Student: The target is a Tir chaperone (CesT) family protein from Roseateles.

Target sequence: MTSPLDTSTPTSDLSAALPAHVGPLLAHVHGLTRAAARALGMDADAAEQAARDGGLVLDGEAVLLSPVALASAQESKLVVSVTLGLRLGEMPPAALIALLAQAPGLLAVHGMTIGSDPDGMLALHRVVDAETASSESLVQDMLTARQLALLLQDAATPKEQ

Starting nanobody, numbered sequentially: QVQLQESGGGLVQPGGSLRLSCAASGFTSSFNYMSWVRQAPGEGREWVSFIMKHTGETYYADSVKGRFTIARDNVKNTLYLLMDSLKSDDTAVYYCAKIVVGDDDYDFDYWGQGTQVTVSS

The two are predicted to dock like this:
């Protein structure tokens, strides 16, 4: 008999499962991510992998779709994040100040914020309602966020003299 | 390939504390849904906690809420479980795993070998 944990294990074997609305939220975001990836031109296998990863690569940068389970499915959020390719700990102070100076405009005009992920990677973030998001709206959010990220990367990168 | 190695288990008395570690190697980019699962002798597996990579949001089973803390160091590619106020019911082999999500359900994959935690007086 092999170890009961040597490959994958269906959730039906667990004596305690994830909170009741968390599993459905993860599955919903999985489907949205796959559909968005397909709409961006990825083939079926790549789109399924993007759904399993919770993100994809768009023009060389990571785009992440992260569920946030709150008290109920109706309150739960989906965070669309596009990495800036800049690490907080590696930025000169002047470049960081210039980047943060953009935050009020990004929030007011585009509903986006600059922040770091837990790894210290800087990113743009937009929060949407998980229940009402569609693959079409998410693709538009991703493309908008990616274009803004390109502008911020350029502005934050010191030019060689 | 991805490999997960748990460590930090041992024998402790009730009320004691332990920190478990899960080192990941061979992994490329995505640990989006990392989890701790435990299995007591002669019982099925019990989900304990998971953490979202990008938001850092944490989730706990009711049986451990308030006593256990999941954390991750993505620079070291290491997942932690800080266990406080340990009880005899916490005696189990602890595994780290990745949650894999499908259209209808979720499952756990990329299991380590486990680390034994024994709580006895």
């Amino acid at each position: 008999m092999t170890s009961p944990l040597d490959t994958s294990t269906p959730t039906s074997d667990l004596s305690a499962a994830l909170p009741a609305h968390v599993g459905p939220l993860l599955a919903h975001v999985h489907g949205l991510t796959r559909a968005a990836a397909r709409a961006l031109g990825m083939d079926a296998d790549a789109a399924e992998q993007a759904a399993r990863d919770g993100g994809l690569v768009l023009d060389g940068e990571a785009v992440l779709l992260s569920p946030v389970a709150l008290a109920s499915a109706q309150e739960s959020k989906l965070v669309v994040s596009v990495t800036l390719g800049l690490r907080l700990g590696e930025m000169p102070p002047a470049a960081l100040i210039a980047l943060l100076a953009q935050a009020p405009g990004l929030l007011a005009v585009h509903g986006m914020t600059i922040g770091s992920d837990p790894d210290g990677m800087l990113a743009l973030h937009r929060v949407v309602d998980a229940e009402t998001a569609s693959s079409e709206s998410l693709v538009q959010d991703m493309l908008t966020a990616r274009q803004l990220a390109l502008l911020l990367q350029d502005a934050a990168t010191p030019k060689e003299q | 390939q991805v490999q997960l190695q748990e460590s930090g288990g041992g024998l402790v008395q009730p009320g004691g504390s332990l920190r478990l570690s899960c080192a990941a190697s061979g992994f490329t980019s995505s640990f989006n849904y990392m989890s701790w699962v435990r299995q007591a002798p002669g019982e099925g597996r019990e989900w304990v906690s998971f953490i979202m990579k990008h938001t850092g949001e944490t989730y706990y089973a009711d049986s451990v809420k308030g006593r256990f803390t999941i954390a991750r160091d993505n620079v070291k590619n290491t997942l932690y479980l800080l266990m406080d106020s340990l009880k005899s019911d916490d005696t189990a082999v602890y595994y780290c795993a990745k949650i894999v999500v499908g259209d209808d359900d979720y499952d756990f994959d990329y299991w380590g070998q486990g680390t034994q935690v024994t709580v006895s007086s």

Tutor: All structures and effects of sequence changes here are computed predictions, not measurements.

Student: What does the first round's swap, G102T in CDR3, do?

Tutor: Predicted binding is essentially unchanged, so the starting sequence remains the working design. The binder's Gly102 grazes target Ala27 and His30, while threonine finds no lasting contact and the pose shifts. Glycine's flexibility seems dispensable here.

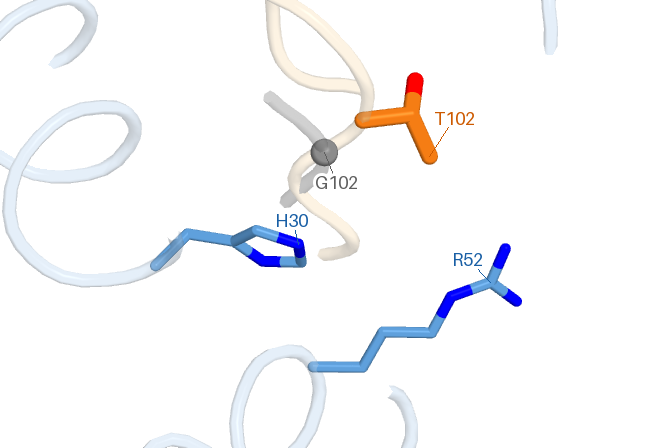
G102T, with the old residue gray, the new one orange, and target His30 and Arg52 blue. The close-ups each come from a single predicted structure, whose polar contacts are dashed; only those that persist from model to model count as bonds in the text.

Student: And D107Q, also in CDR3?

Tutor: It comes out level in the prediction and is dropped. The binder's Asp107 rests against target Thr9, whereas the longer, neutral glutamine only brushes target Ser8. The negative charge appears to contribute little.

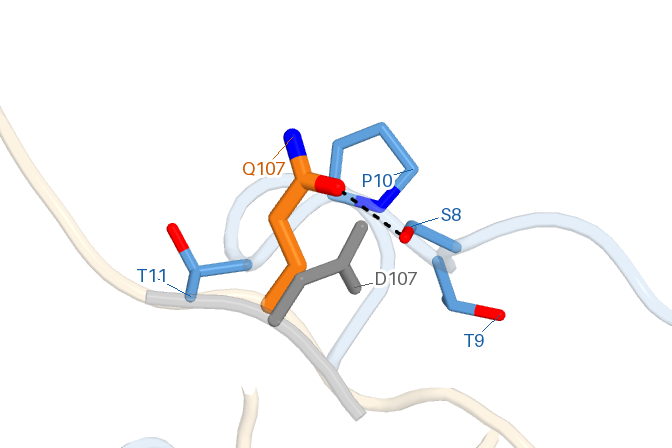
D107Q with target Ser8, Thr9, Pro10 and Thr11.

Student: What about D109S, near the end of that loop?

Tutor: Predicted binding holds steady, so Asp109 stays. The aspartate skims target Thr7 and Ser8, and serine has no consistent partner. The pose moves, but that faint contact was apparently worth little.

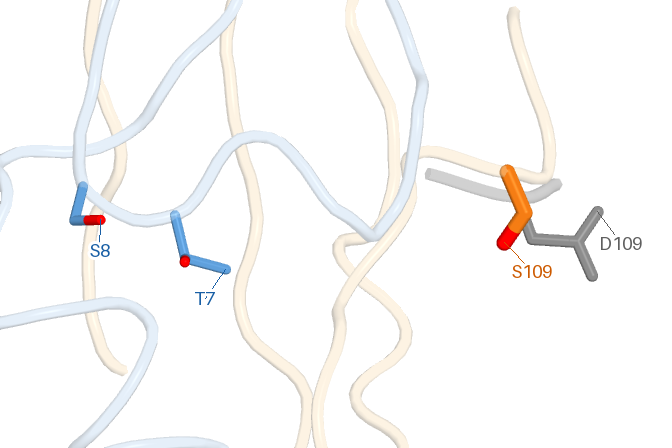
D109S with target Thr7 and Ser8.

Student: Y106M removes an aromatic ring from CDR3. What follows?

Tutor: The prediction is about even, and Tyr106 stays. Tyrosine lies against target Thr11, Leu18 and Gly23 and hydrogen-bonds to the Leu18 backbone. Methionine retains only the packing against Leu18. In the shifted pose, binder Glu57 gains a hydrogen bond to the backbone of target Ala69, which may compensate.

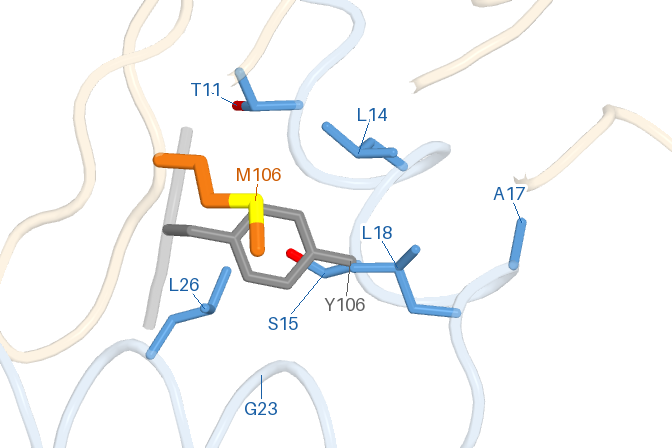
Y106M with target residues including Thr11, Leu18 and Gly23.

Student: Back at binder position 107, how does D107N fare?

Tutor: It leaves predicted binding much the same and is not kept. Asparagine is similar to aspartate in shape and sits against target Thr9 as aspartate does, so that contact seems to need no charge.

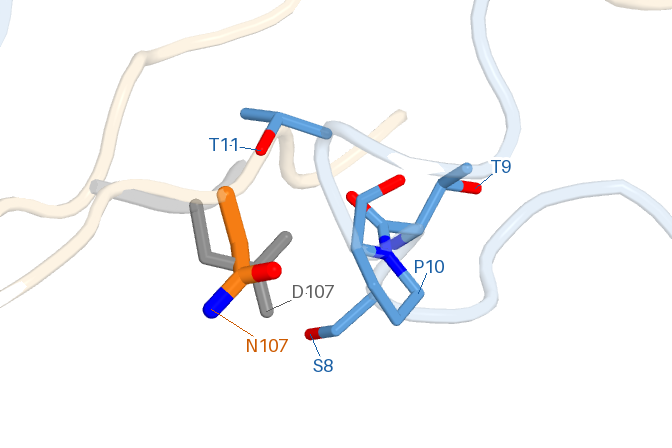
D107N with target Ser8 through Thr11.

Student: What does T55S do in CDR2?

Tutor: It makes no real difference to the prediction, so Thr55 remains. Threonine lightly touches target Ser66, Val68 and Pro118, while serine just reaches target Pro67. The lost methyl group probably supplies little packing.

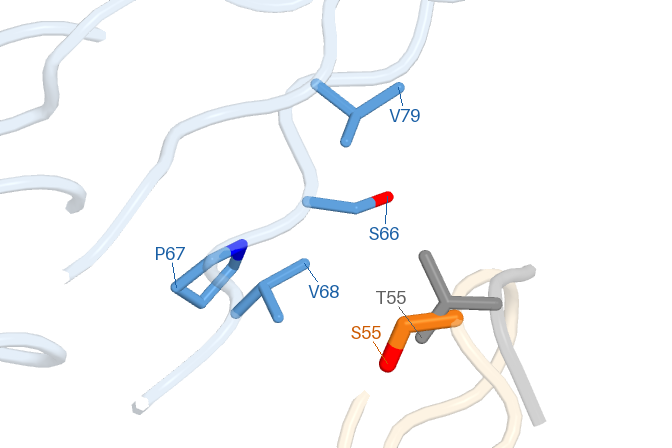
T55S with target Ser66, Pro67, Val68 and Val79.

Student: And F31R in CDR1?

Tutor: Predicted binding is improved, and this becomes the working design. The binder's Phe31 has no stable target contact, but arginine forms a salt bridge with Asp119 in a target loop. Its long, positive side chain suits that carboxylate, which plausibly explains the gain. Binder Met52 also settles against target Leu26, and binder His54 against target Ser66, while binder Ser30 leaves target Asp53.

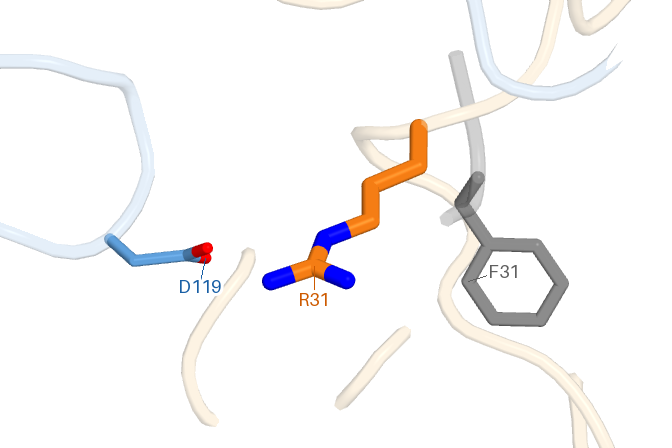
F31R with target Asp119.

Student: D107K reverses a charge in CDR3. What happens?

Tutor: It ties with the new working design in the prediction and is set aside. The binder's Asp107 now lacks a steady partner, and lysine leans on target Ser8. Negative, neutral and positive side chains have all fared alike here.

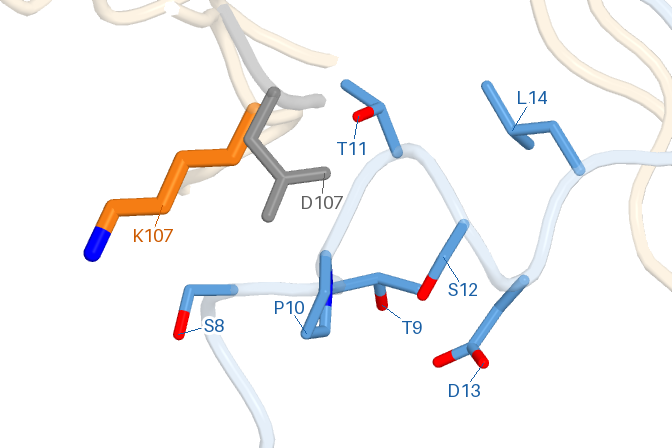
D107K with target Ser8 through Leu14.

Student: The next round combines K53R in CDR2 with G102T and D105G in CDR3. How does it do?

Tutor: The combination comes out ahead in the prediction, and all three swaps are carried forward. The binder's Lys53 hydrogen-bonds to the backbone of target Arg52. Arginine, with its broad array of donors, also reaches the backbone of Ala51 in the same target helix. Before and after, binder position 102 only grazes target Ala27 and His30, and position 105 only Ala27. The added bonding is a possible cause, but no swap can be credited alone. G102T by itself was neutral in an earlier background.

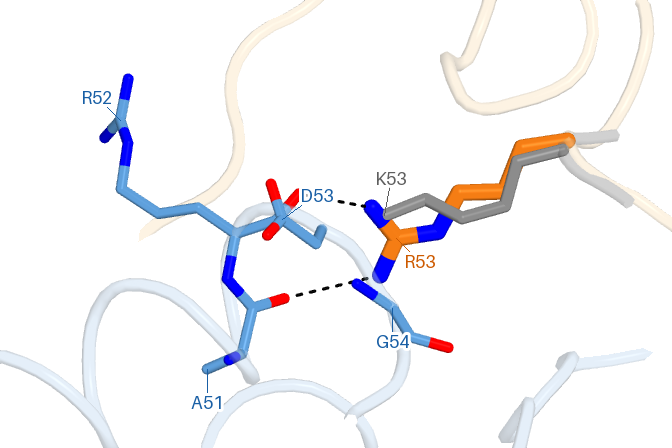
K53R with target Ala51, Arg52, Asp53 and Gly54.

Student: What comes of R31N in CDR1?

Tutor: Predicted binding is sharply reduced, so Arg31 stays. The short, neutral asparagine gives up the salt bridge to target Asp119 and rests on target Asp53. The pose shifts, and binder Tyr33 comes away from target Pro67, suggesting that the bridge helps position the nanobody.

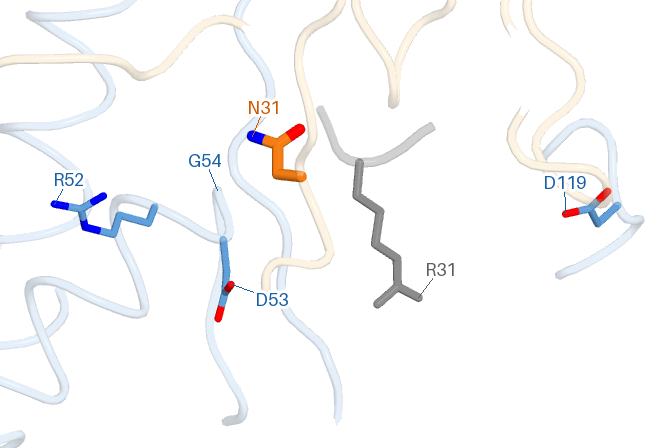
R31N with target Arg52, Asp53, Gly54 and Asp119.

Student: And R31H?

Tutor: It falls far behind in the prediction and is discarded. Histidine, shorter than arginine and mostly uncharged at neutral pH, also trades target Asp119 for Asp53. In the altered pose, binder Asn32 gains a backbone hydrogen bond with target Asp53, but binder Tyr33 and Met52 lose their packing against target Pro67 and Leu26, respectively.

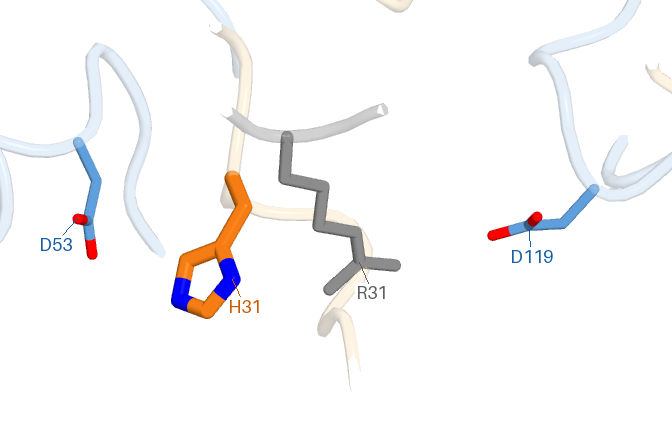
R31H with target Asp53 and Asp119.

Student: What about S30G, next door in CDR1?

Tutor: This is predicted to diminish binding greatly, so Ser30 is retained. Serine only brushes target Pro118 and Asp119, and glycine holds no contact, so the direct contacts hardly explain the drop. Glycine may loosen the loop that presents Arg31. Elsewhere, binder Arg53 loses its hydrogen bond to the backbone of target Arg52.

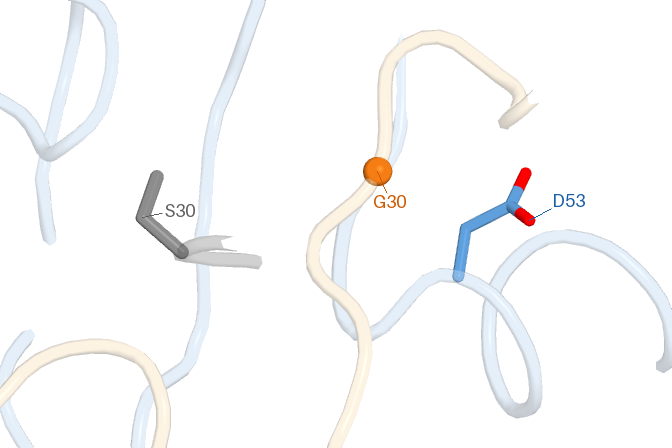
S30G with target Asp53, the old binder laid onto the new pose.

Student: How does R31Y compare with the working design?

Tutor: It comes out far behind in the prediction and is dropped. Tyrosine lies against target Leu64 in place of the bridge to Asp119. The pose changes, with the same packing losses seen for histidine. Together, the variants suggest that binder position 31 needs positive charge with reach, and that bulk is no substitute.

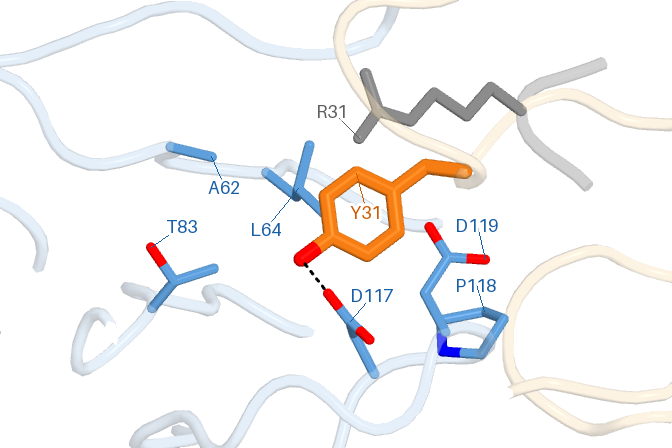
R31Y with target residues including Leu64, Pro118 and Asp119.

Student: What does M52N do in CDR2?

Tutor: Predicted binding is greatly reduced, and Met52 stays. The flexible, nonpolar methionine fits against target Leu26 and Pro67. Asparagine instead hydrogen-bonds to the Pro67 backbone, and as the pose shifts, binder Arg31 and Arg53 lose their links to target Asp119 and Arg52. A polar contact apparently cannot replace this hydrophobic packing.

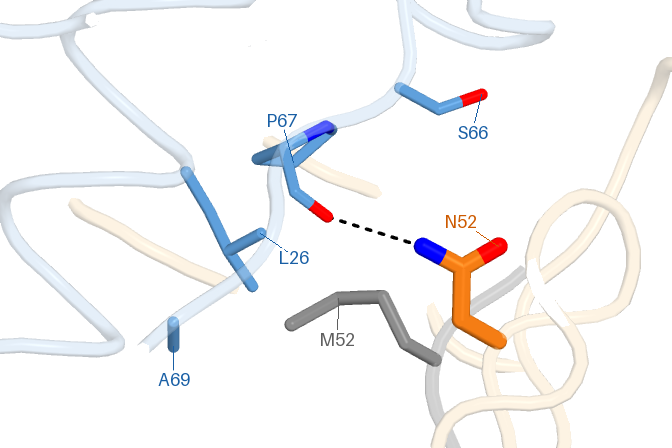
M52N with target Leu26, Ser66, Pro67 and Ala69.

Student: And D109A in CDR3?

Tutor: It is predicted to boost binding and joins the working design. Neither aspartate nor alanine steadily touches the target, so the effect seems indirect. The pose shifts, and binder Tyr106 gains hydrogen bonds to the backbone of target Ser15 and Ala17, while binder Arg45 loses its bonds to Ser15. D109S was neutral in the starting design, so removing the charge may not suffice. Alanine itself or the intervening swaps could matter.

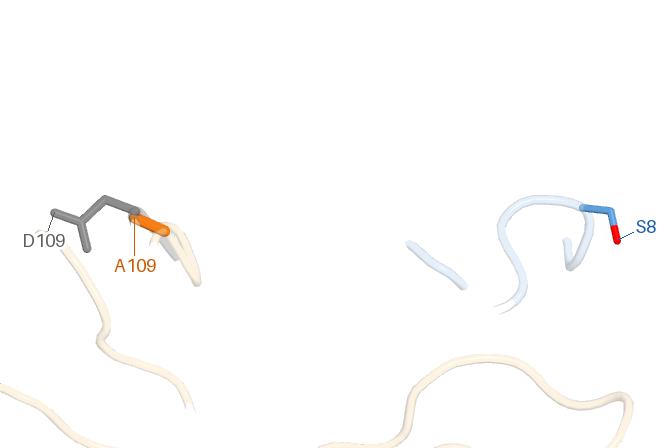
D109A with target Ser8.

Student: Which design is best overall?

Tutor: The one carrying F31R, K53R, G102T, D105G and D109A. It comes out far ahead of the start in the prediction, with a confidently modelled interface.

Final sequence: QVQLQESGGGLVQPGGSLRLSCAASGFTSSRNYMSWVRQAPGEGREWVSFIMRHTGETYYADSVKGRFTIARDNVKNTLYLLMDSLKSDDTAVYYCAKIVVTDDGYDFAYWGQGTQVTVSS

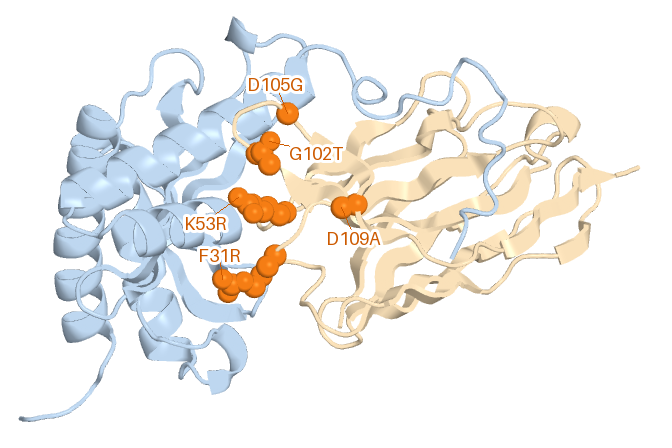
The final complex, with the target pale blue, the binder pale orange and side chains that differ from the start as orange spheres.

Student: So what does this target want from a binder?

Tutor: The predictions most clearly favor a long, positive side chain at binder position 31, reaching target Asp119, and a hydrophobic one at 52, against target Leu26 and Pro67. They also favor serine over glycine at binder position 30 and, in this background, alanine over aspartate at 109. The binder's Arg53 suits the backbone of target Ala51 and Arg52, though its benefit is not isolated.

In the final model, binder Trp47, Phe50 and Tyr106 gather around target Leu18, although methionine is tolerated at 106. Binder Phe108 and Trp111 cover target Leu14, binder Tyr33 and Val101 meet target Leu26, and binder Asp103 forms a salt bridge with target Arg34. Apart from 106, these positions are never varied, so their value is inferred from structure alone. Binder positions 55, 102 and 107 look tolerant of the swaps tried.

The predictions argue against giving up the charge at binder position 31, putting glycine at 30, or placing a short polar side chain at 52, even when new contacts appear in exchange.